# Side-chain replacements in a minibinder against an Elioraea host attachment protein

An arginine that follows consecutive prolines at the start of a helix is the most distinctive residue of this site, setting a positive charge beside a rigid, nonpolar surface. The target is a host attachment protein from Elioraea, possibly a single domain of it, and the binder is an 89-residue helical miniprotein. All structures and outcomes described here are computed predictions, and none has been checked by experiment.

Target sequence: MPKKTEVLVLVADAARGELLRRGRGARPFETVATFSNPDARLPNRKLGEARPGRTHESVGPRRSAIEPRSTPRSHALVAFANALAAALDGSVKEEPGTRLVLAAPPRLLRMIEARLPKKSAAAITRTVPKDLTRLPRLALQERLAEIIATPA

Starting binder sequence: SEEEEELELDLEELEEMLKALIKEFKRFSKWKFRKYIEALESGDIEEAKKVLKKFIRMSKSYIAEIKQQIKDIKKTAKELKKVKKENKQ

Folding the sequences together gives this model.
């Protein structure tokens, strides 16, 4: 029988997220869900490539295709933050008493926290304003264990 | 412009993350040094060796992360400068 969850860790940046759990005992964190945001960073090259064949002209389909508004990047990020918050909320409701640790860049952290119901937000015991998604798997395991072991 | 503003916010966030990473490395170092001294004082040489090995390994990881973060800051700052130049033309 799997051990009851003691801590649930979200590791995310604007492009991806991973939810990891650790039960009682000295075991590695195990991944329980992954998330992606494929529109996290539209490349400047994609926007710039809309220009190369029309350097001087008033023929600007690019102008009519690009509207001055909140960027698609910001809309995608909001949707992503909603999905991450919903997953965290669902996990805490399924296993009350779980502690949450959130590791993400500061803006995304604030967005996730703002989207959590108060009861689930109260389960947050640690926030880490960093992008840990780039760590190799072994390094991530060590880093998370050390973060949890080190006093704030 | 909106491009400039987004890149400025991105740069500020990357700088905040670098500061947090350096702060975490300092906290980790202080904690591990304390654990190392405690192990030596208790006569637990095997624990002291384990703490030192972990400190060395994880310090390399922290340093690699700091280097990558500085690279990301430089890249974003360069892009911001490029966009500002384009917007003046």
């Amino acid at each position: 029988m799997p051990k009851k969850t003691e801590v649930l860790v979200l590791v995310a940046d604007a492009a991806r997220g991973e939810l990891l759990r650790r039960g009682r005992g000295a075991r590695p964190f195990e991944t329980v869900a992954t998330f992606s945001n494929p529109d996290a960073r539209l490349p400047n090259r994609k926007l710039g490539e809309a220009r190369p064949g029309r350097t001087h002209e008033s023929v600007g389909p690019r102008r009519s295709a690009i509207e001055p508004r909140s960027t698609p990047r910001s809309h995608a990020l909001v949707a992503f933050a909603n999905a991450l918050a919903a997953a965290l909320d669902g996990s805490v409701k399924e296993e009350p008493g779980t502690r949450l640790v959130l590791a993400a860049p500061p803006r995304l952290l604030r967005m996730i926290e703002a989207r959590l119901p108060k009861k689930s937000a109260a389960a947050i015991t640690r926030t880490v304003p960093k992008d840990l998604t780039r760590l190799p798997r072994l390094a991530l395991q060590e880093r998370l264990a050390e973060i949890i072991a080190t006093p704030a | 412009s909106e491009e400039e503003e987004e890149l400025e916010l991105d740069l500020e966030e990357l700088e905040e993350m670098l500061k947090a990473l350096i702060k975490e490395f300092k906290r980790f170092s202080k904690w591990k040094f304390r654990k190392y001294i405690e192990a030596l004082e208790s006569g637990d040489i095997e624990e002291a060796k384990k703490v030192l090995k972990k400190f060395i390994r994880m310090s390399k990881s922290y340093i690699a992360e700091i280097k990558q973060q500085i690279k990301d800051i430089k890249k974003t700052a360069k892009e911001l400068k490029k966009v500002k130049k384009e917007n003046k033309q």

At the start, the binder's first helix runs past target R73, P106, R107, K130 and T150, while its second meets target R134, E142, R143 and E146. Every replacement is in the binder. Each variant is made from and compared with the baseline, the best design so far.

## E13->M and Y62->S

With E13->M and Y62->S, predicted binding is greatly reduced, and the baseline stands. Binder E13 lies against target P106 and R107, pairing with the arginine's charge and hydrogen bonding to its backbone, while binder Y62 rests on target R143. Methionine lacks the carboxylate and serine the ring. Either loss could matter, but the variant has no reliable placement from which to judge.

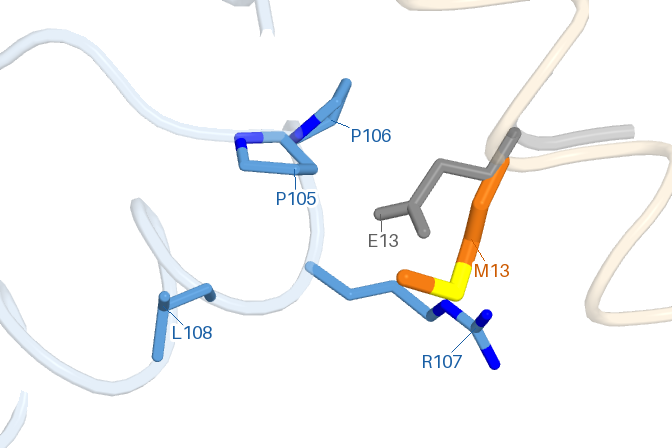
E13->M overlaid on the earlier pose near target P105, P106 and R107, with the old side chain gray, the new one orange and target residues blue. Throughout, dashed lines are the polar contacts of just the one model drawn; some don't hold up in repeat predictions, and the text doesn't count them.

## E2->D and Q69->Y

Predicted binding is improved by E2->D and Q69->Y, which enter the baseline. Binder E2 only grazes target R69 and T71, whereas the shorter aspartate forms a salt bridge with that arginine. Binder Q69 has no lasting partner, but tyrosine hydrogen bonds to the backbone of target D131. Binder A20 also settles against target K130. Either new polar contact may contribute.

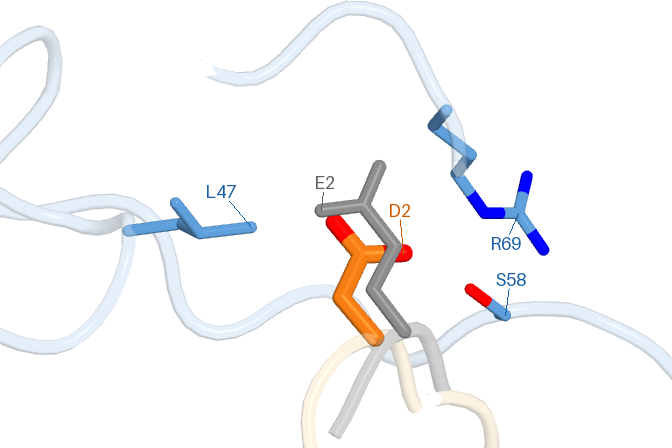
E2->D near target L47, S58 and R69, with the old binder overlaid on the new pose.

## D2->T, E8->D, E24->M and K54->Y

Combining D2->T, E8->D, E24->M and K54->Y leaves predicted binding much reduced, so none is kept. Binder T2 touches target T71 in place of the salt bridge to target R69, and binder position 8 stays off the interface. Binder M24 packs against target V128, K130 and I147 but cannot pair with the lysine as glutamate does. Binder K54 and K32 both lose their bridges to target E146. The added packing apparently fails to repay the lost charge pairing.

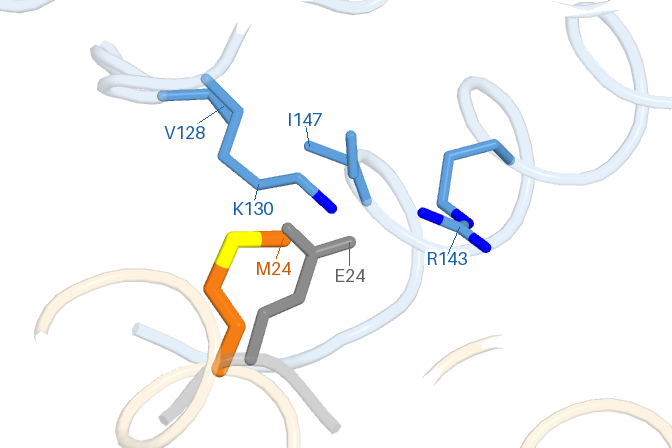
E24->M among target V128, K130, R143 and I147.

## E5->I and L21->T

E5->I with L21->T gives improved predicted binding and becomes the baseline. Isoleucine drops the salt bridge from binder E5 to target R69, and threonine only brushes target K130, where leucine packs. The benefit may be indirect: binder E24 gains a bridge to target R143, binder L9 meets target R107, and binder D2 meets target T71. A smaller residue at binder position 21 might let neighboring charges settle better.

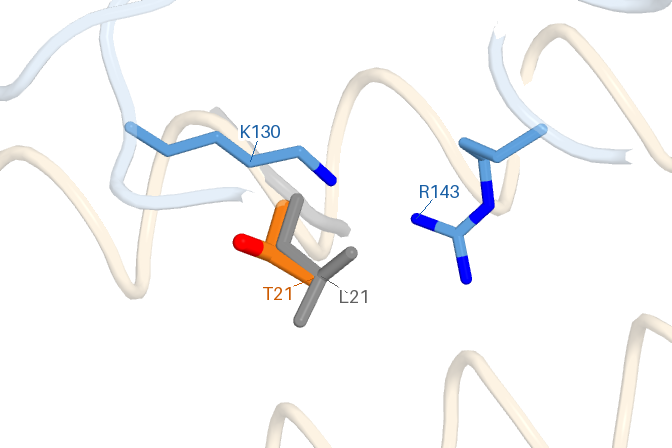
L21->T beside target K130 and R143.

## D2->N, R27->N, R57->E and K82->N

After D2->N, R27->N, R57->E and K82->N, predicted binding is essentially unchanged, and the baseline is retained. Binder N2 leaves target T71. Binder N27 gives up packing on target T150 and A152 but escapes the like charge of target R126. Binder E57 turns a salt bridge with target E142 into a repulsive pairing, although binder K54 picks up that glutamate, perhaps compensating. Binder position 82 has no steady contact in either form.

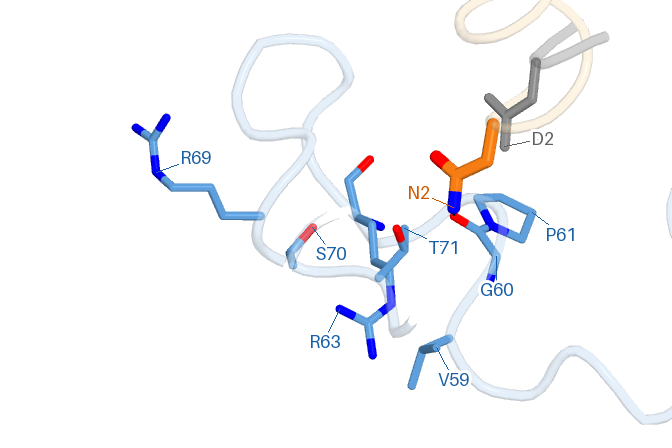
D2->N near target R69, S70 and T71.

## D10->L, E16->K, E65->K and Y69->R

The variant carrying D10->L, E16->K, E65->K and Y69->R shows sharply reduced predicted binding and is discarded. In the baseline, binder D10 pairs with target R73 and R107, binder E16 with target R110, and binder E65 with target K130 and R143. Binder Y69 bonds to the target D131 backbone. No dependable complex emerges, plausibly because acids are removed and positive charges added opposite an already basic surface.

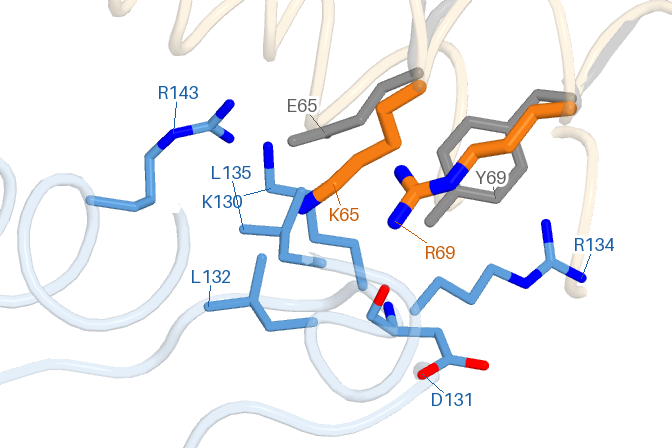
E65->K and Y69->R overlaid on the earlier pose near target K130, D131, R134 and R143.

## E6->G, E13->Q, K32->G and E79->P

Predicted binding is reduced with E6->G, E13->Q, K32->G and E79->P, and they are not carried forward. The glycines remove salt bridges from binder E6 to target R107 and from binder K32 to target E146. Binder Q13 keeps the hydrogen bond to the target R107 backbone but loses the charge pairing. Binder position 79 stays clear of the target. Glycine and proline also tend to destabilize helices, so the cause may extend beyond the interface.

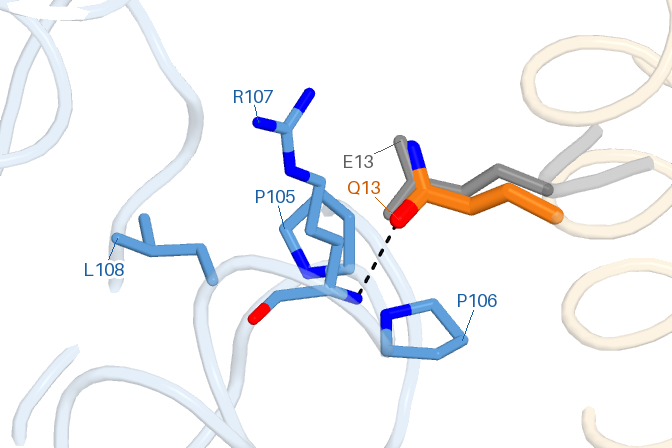
E13->Q beside target P105, P106 and R107.

## E3->A and S61->D

E3->A and S61->D leave predicted binding about the same, so the baseline holds. Binder A3 skims target N44, where glutamate has no stable contact. Binder S61 hydrogen bonds to target R143, but aspartate scarcely reaches it: a nearby opposite charge does not guarantee a salt bridge. Elsewhere, binder E6 gains a bridge to target R73, and binder Y69 loses its bond to target D131.

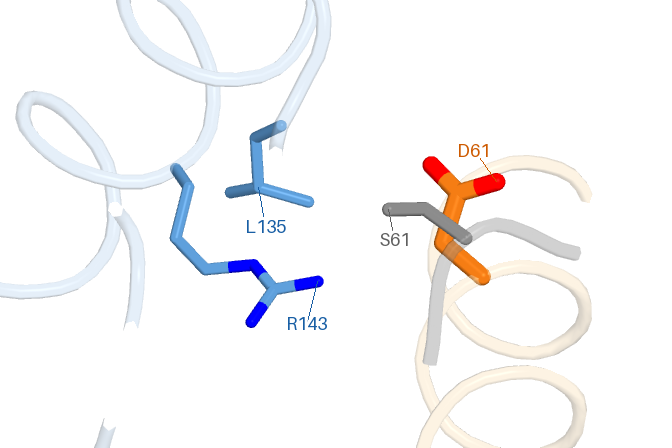
S61->D near target L135 and R143.

## R27->T, K32->H, R57->A and E65->Y

Under R27->T, K32->H, R57->A and E65->Y, predicted binding is heavily reduced, with no trustworthy pose, and the baseline remains. The original binder residues supply packing on target T150 and A152 (R27) and salt bridges to target E146 (K32), E142 (R57), and K130 and R143 (E65). Since binder positions 27 and 57 tolerate other replacements, the lost charges at 32 and 65 are the likelier causes.

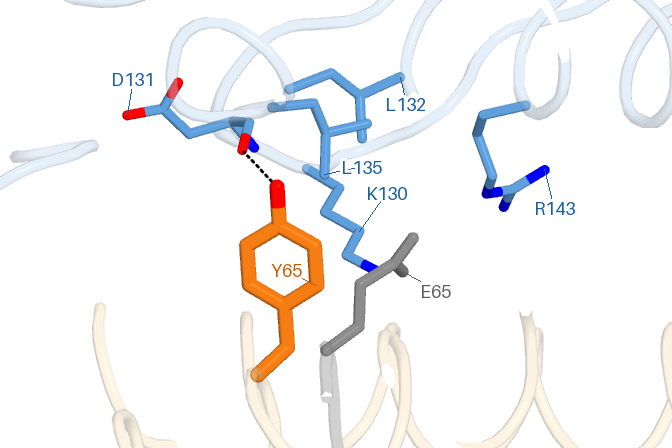
E65->Y near target K130, D131, L135 and R143.

## L9->Y, E13->D, W31->F and E79->Q

Together, L9->Y, E13->D, W31->F and E79->Q yield improved predicted binding, and all join the baseline. Binder Y9 packs against target R107 as leucine does. Binder D13 keeps the hydrogen bond to that arginine's backbone, though it and binder D10 no longer bridge to its side chain. Binder F31 adds target A149 to the tryptophan's contacts with T150 and P151, while binder Q79 has no partner. The smaller ring may fit better, but no replacement can be credited alone.

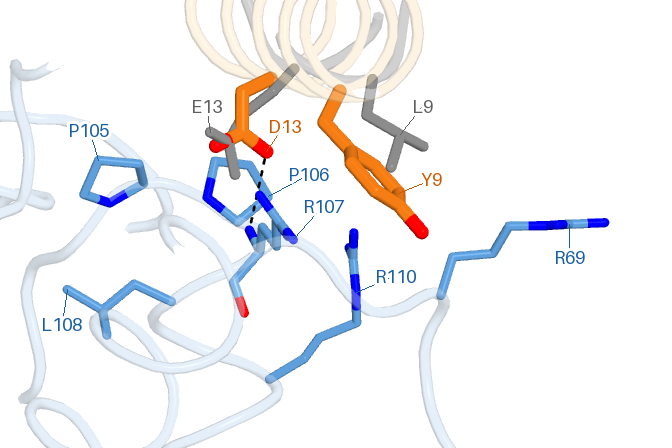
E13->D and L9->Y near target R69, P106, R107 and R110.

## A20->L and E24->F

With A20->L and E24->F, predicted binding is severely reduced, and neither is adopted. Binder A20 sits against target P129, and binder E24 bridges target K130 and R143 while touching I147. The variant cannot be placed with confidence. Larger nonpolar side chains may crowd this spot, and phenylalanine offers the basic residues no countercharge.

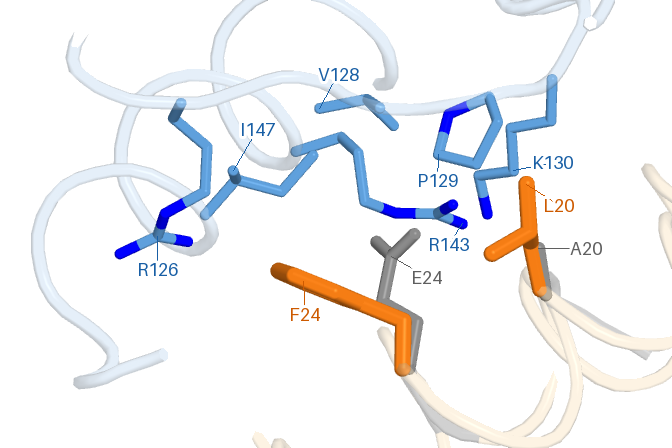
E24->F and A20->L overlaid on the earlier pose near target P129, K130, R143 and I147.

## D13->P, E24->D, F31->Y and K54->R

Predicted binding is far weaker with D13->P, E24->D, F31->Y and K54->R, leaving the baseline in place. Binder P13 loses the hydrogen bond to the target R107 backbone and may distort its own helix. Binder D24 pairs with target R126 and K130 but no longer reaches R143 or I147. Binder Y31 keeps the ring's contacts, and binder R54 keeps the bridge to target E146, so suspicion falls on positions 13 and 24.

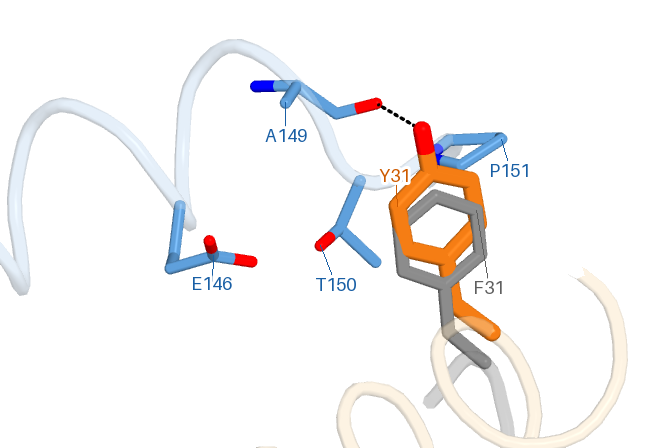
F31->Y beside target E146, A149, T150 and P151.

## E3->D, M17->F, R27->E and Y69->K

E3->D, M17->F, R27->E and Y69->K bring a large reduction in predicted binding and are set aside. Binder M17 spans target P105, P106, K130 and D131, whereas phenylalanine misses the prolines. Binder E27 barely meets target T150 and P151, while binder positions 3 and 69 have little contact to lose. Bridges from binder E16 to target R110 and from binder E24 to target R143 also disappear, suggesting a disturbed fit along the first helix.

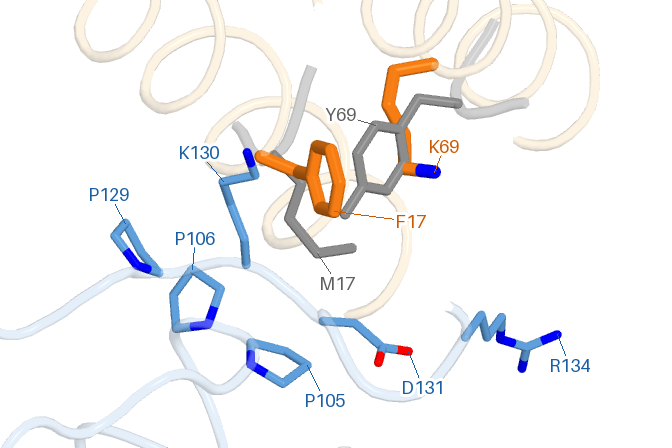
M17->F and Y69->K near target P105, P106, K130 and D131.

## E6->D and R57->N

For E6->D and R57->N, predicted binding is effectively unchanged, and the baseline is kept. Binder D6 preserves the hydrogen bond to target T71 and shifts its salt bridge from target R107 to R73. Binder N57 abandons target E142, again suggesting that this bridge is dispensable.

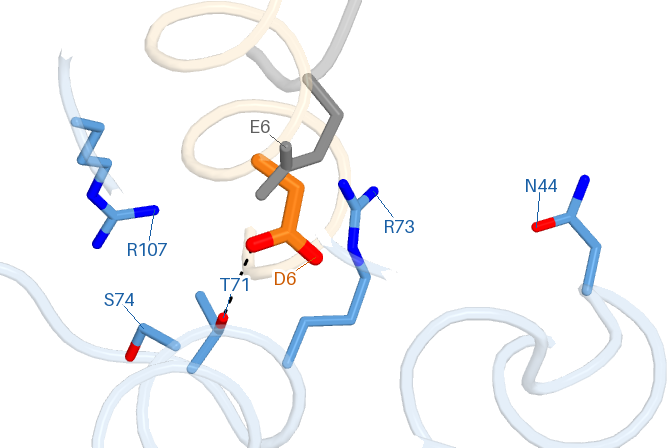
E6->D among target T71, R73 and R107.

## Y9->L and K54->A

Y9->L and K54->A make no clear difference to predicted binding and are not retained. Either side chain at binder position 9 packs against target R107, so a ring seems unnecessary. Binder A54 loses the bridge to target E146, perhaps tolerably because binder K32 also serves that glutamate.

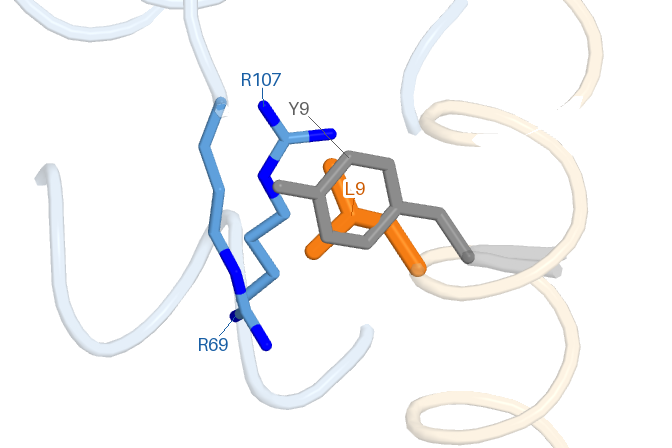
Y9->L near target R69 and R107.

## M17->R and K32->F

When M17->R accompanies K32->F, predicted binding is strongly reduced, and the baseline stays. Binder R17 still touches target P105 and P106 but leaves K130 and D131, possibly repelled by the lysine. Binder F32 loses both packing and charge pairing with target E146. New bridges from binder E6 to target R73 and binder E8 to target R69 apparently do not compensate.

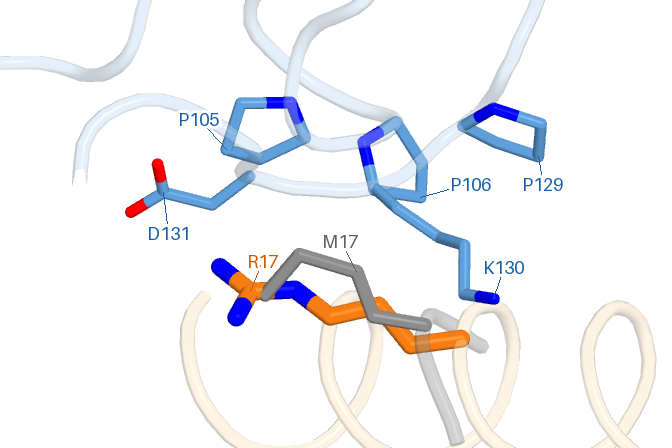
M17->R among target P105, P106, K130 and D131.

## D2->G and E16->M

Predicted binding holds roughly steady with D2->G and E16->M, so the baseline continues. Binder position 2 moves its backbone hydrogen bond from target N44 to E67 and leaves target T71. Binder M16 still packs against target P106 without glutamate's bridge to target R110, which therefore appears optional.

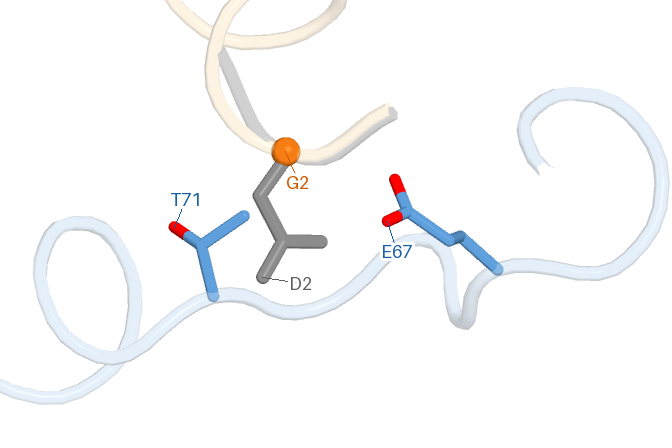
D2->G near target E67 and T71, with the old binder overlaid on the new pose.

## M17->F and F31->I

The pair M17->F and F31->I leaves predicted binding greatly reduced and is not kept. Binder F17 retains methionine's partners and adds target P129, yet binder D13 loses its hold on target R107, and binder E16 its bridge to target R110. The rigid ring may displace the helix. Binder I31 only grazes target T150, forfeiting the aromatic packing across A149 to P151, which may also contribute.

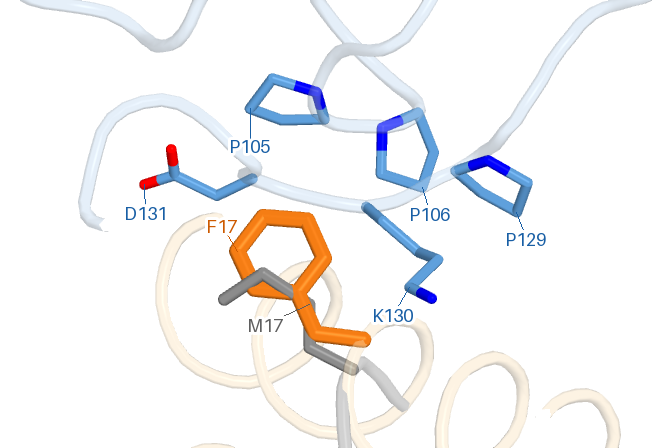
M17->F among target P105, P106, P129, K130 and D131.

## The resulting design

The best design carries E2->D, E5->I, L9->Y, E13->D, L21->T, W31->F, Q69->Y and E79->Q. Its predicted binding is greatly improved over the start, and its interface is modelled with confidence.

Final binder sequence: SDEEIELEYDLEDLEEMLKATIKEFKRFSKFKFRKYIEALESGDIEEAKKVLKKFIRMSKSYIAEIKQYIKDIKKTAKQLKKVKKENKQ

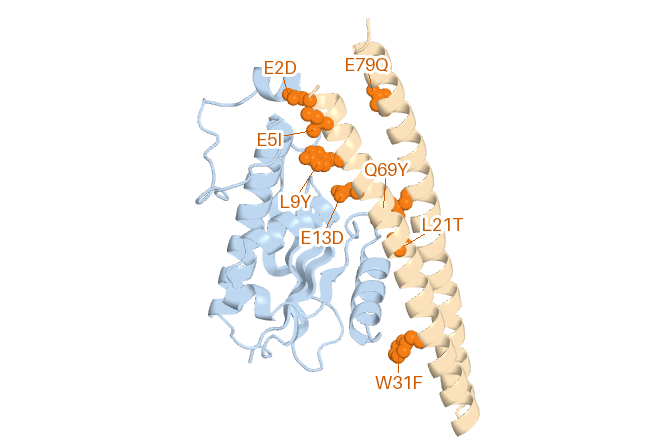
The whole final complex, with the target pale blue, the binder pale orange and side chains that differ from the start as orange spheres.

## What the target favors

Because the replacements come in groups, preferences at single positions remain inferences. The predictions favor acids facing the target's basic residues: glutamate at binder positions 24 and 65 for target K130 and R143, and either acid at binder position 6 near target R73 and R107. At binder position 13, they favor an acid that hydrogen bonds to the target R107 backbone.

Between these polar contacts, they favor flexible methionine at binder position 17 against target P105, P106, K130 and D131, small residues at binder positions 20 and 21, and an aromatic ring at binder position 31 over target A149 to P151. Binder K32 is the preferred partner for target E146. Binder F28, M58 and Y62 also pack around target R143 and E146, though their individual worth is untested. Binder positions 2, 9, 16, 54 and 57 accept some variation.

The predictions argue against positive charge opposite the basic surface, bulk at binder position 20, phenylalanine or arginine at 17, proline or glycine within the contacting stretches of helix, and trading the glutamates at 24 and 65 for nonpolar packing.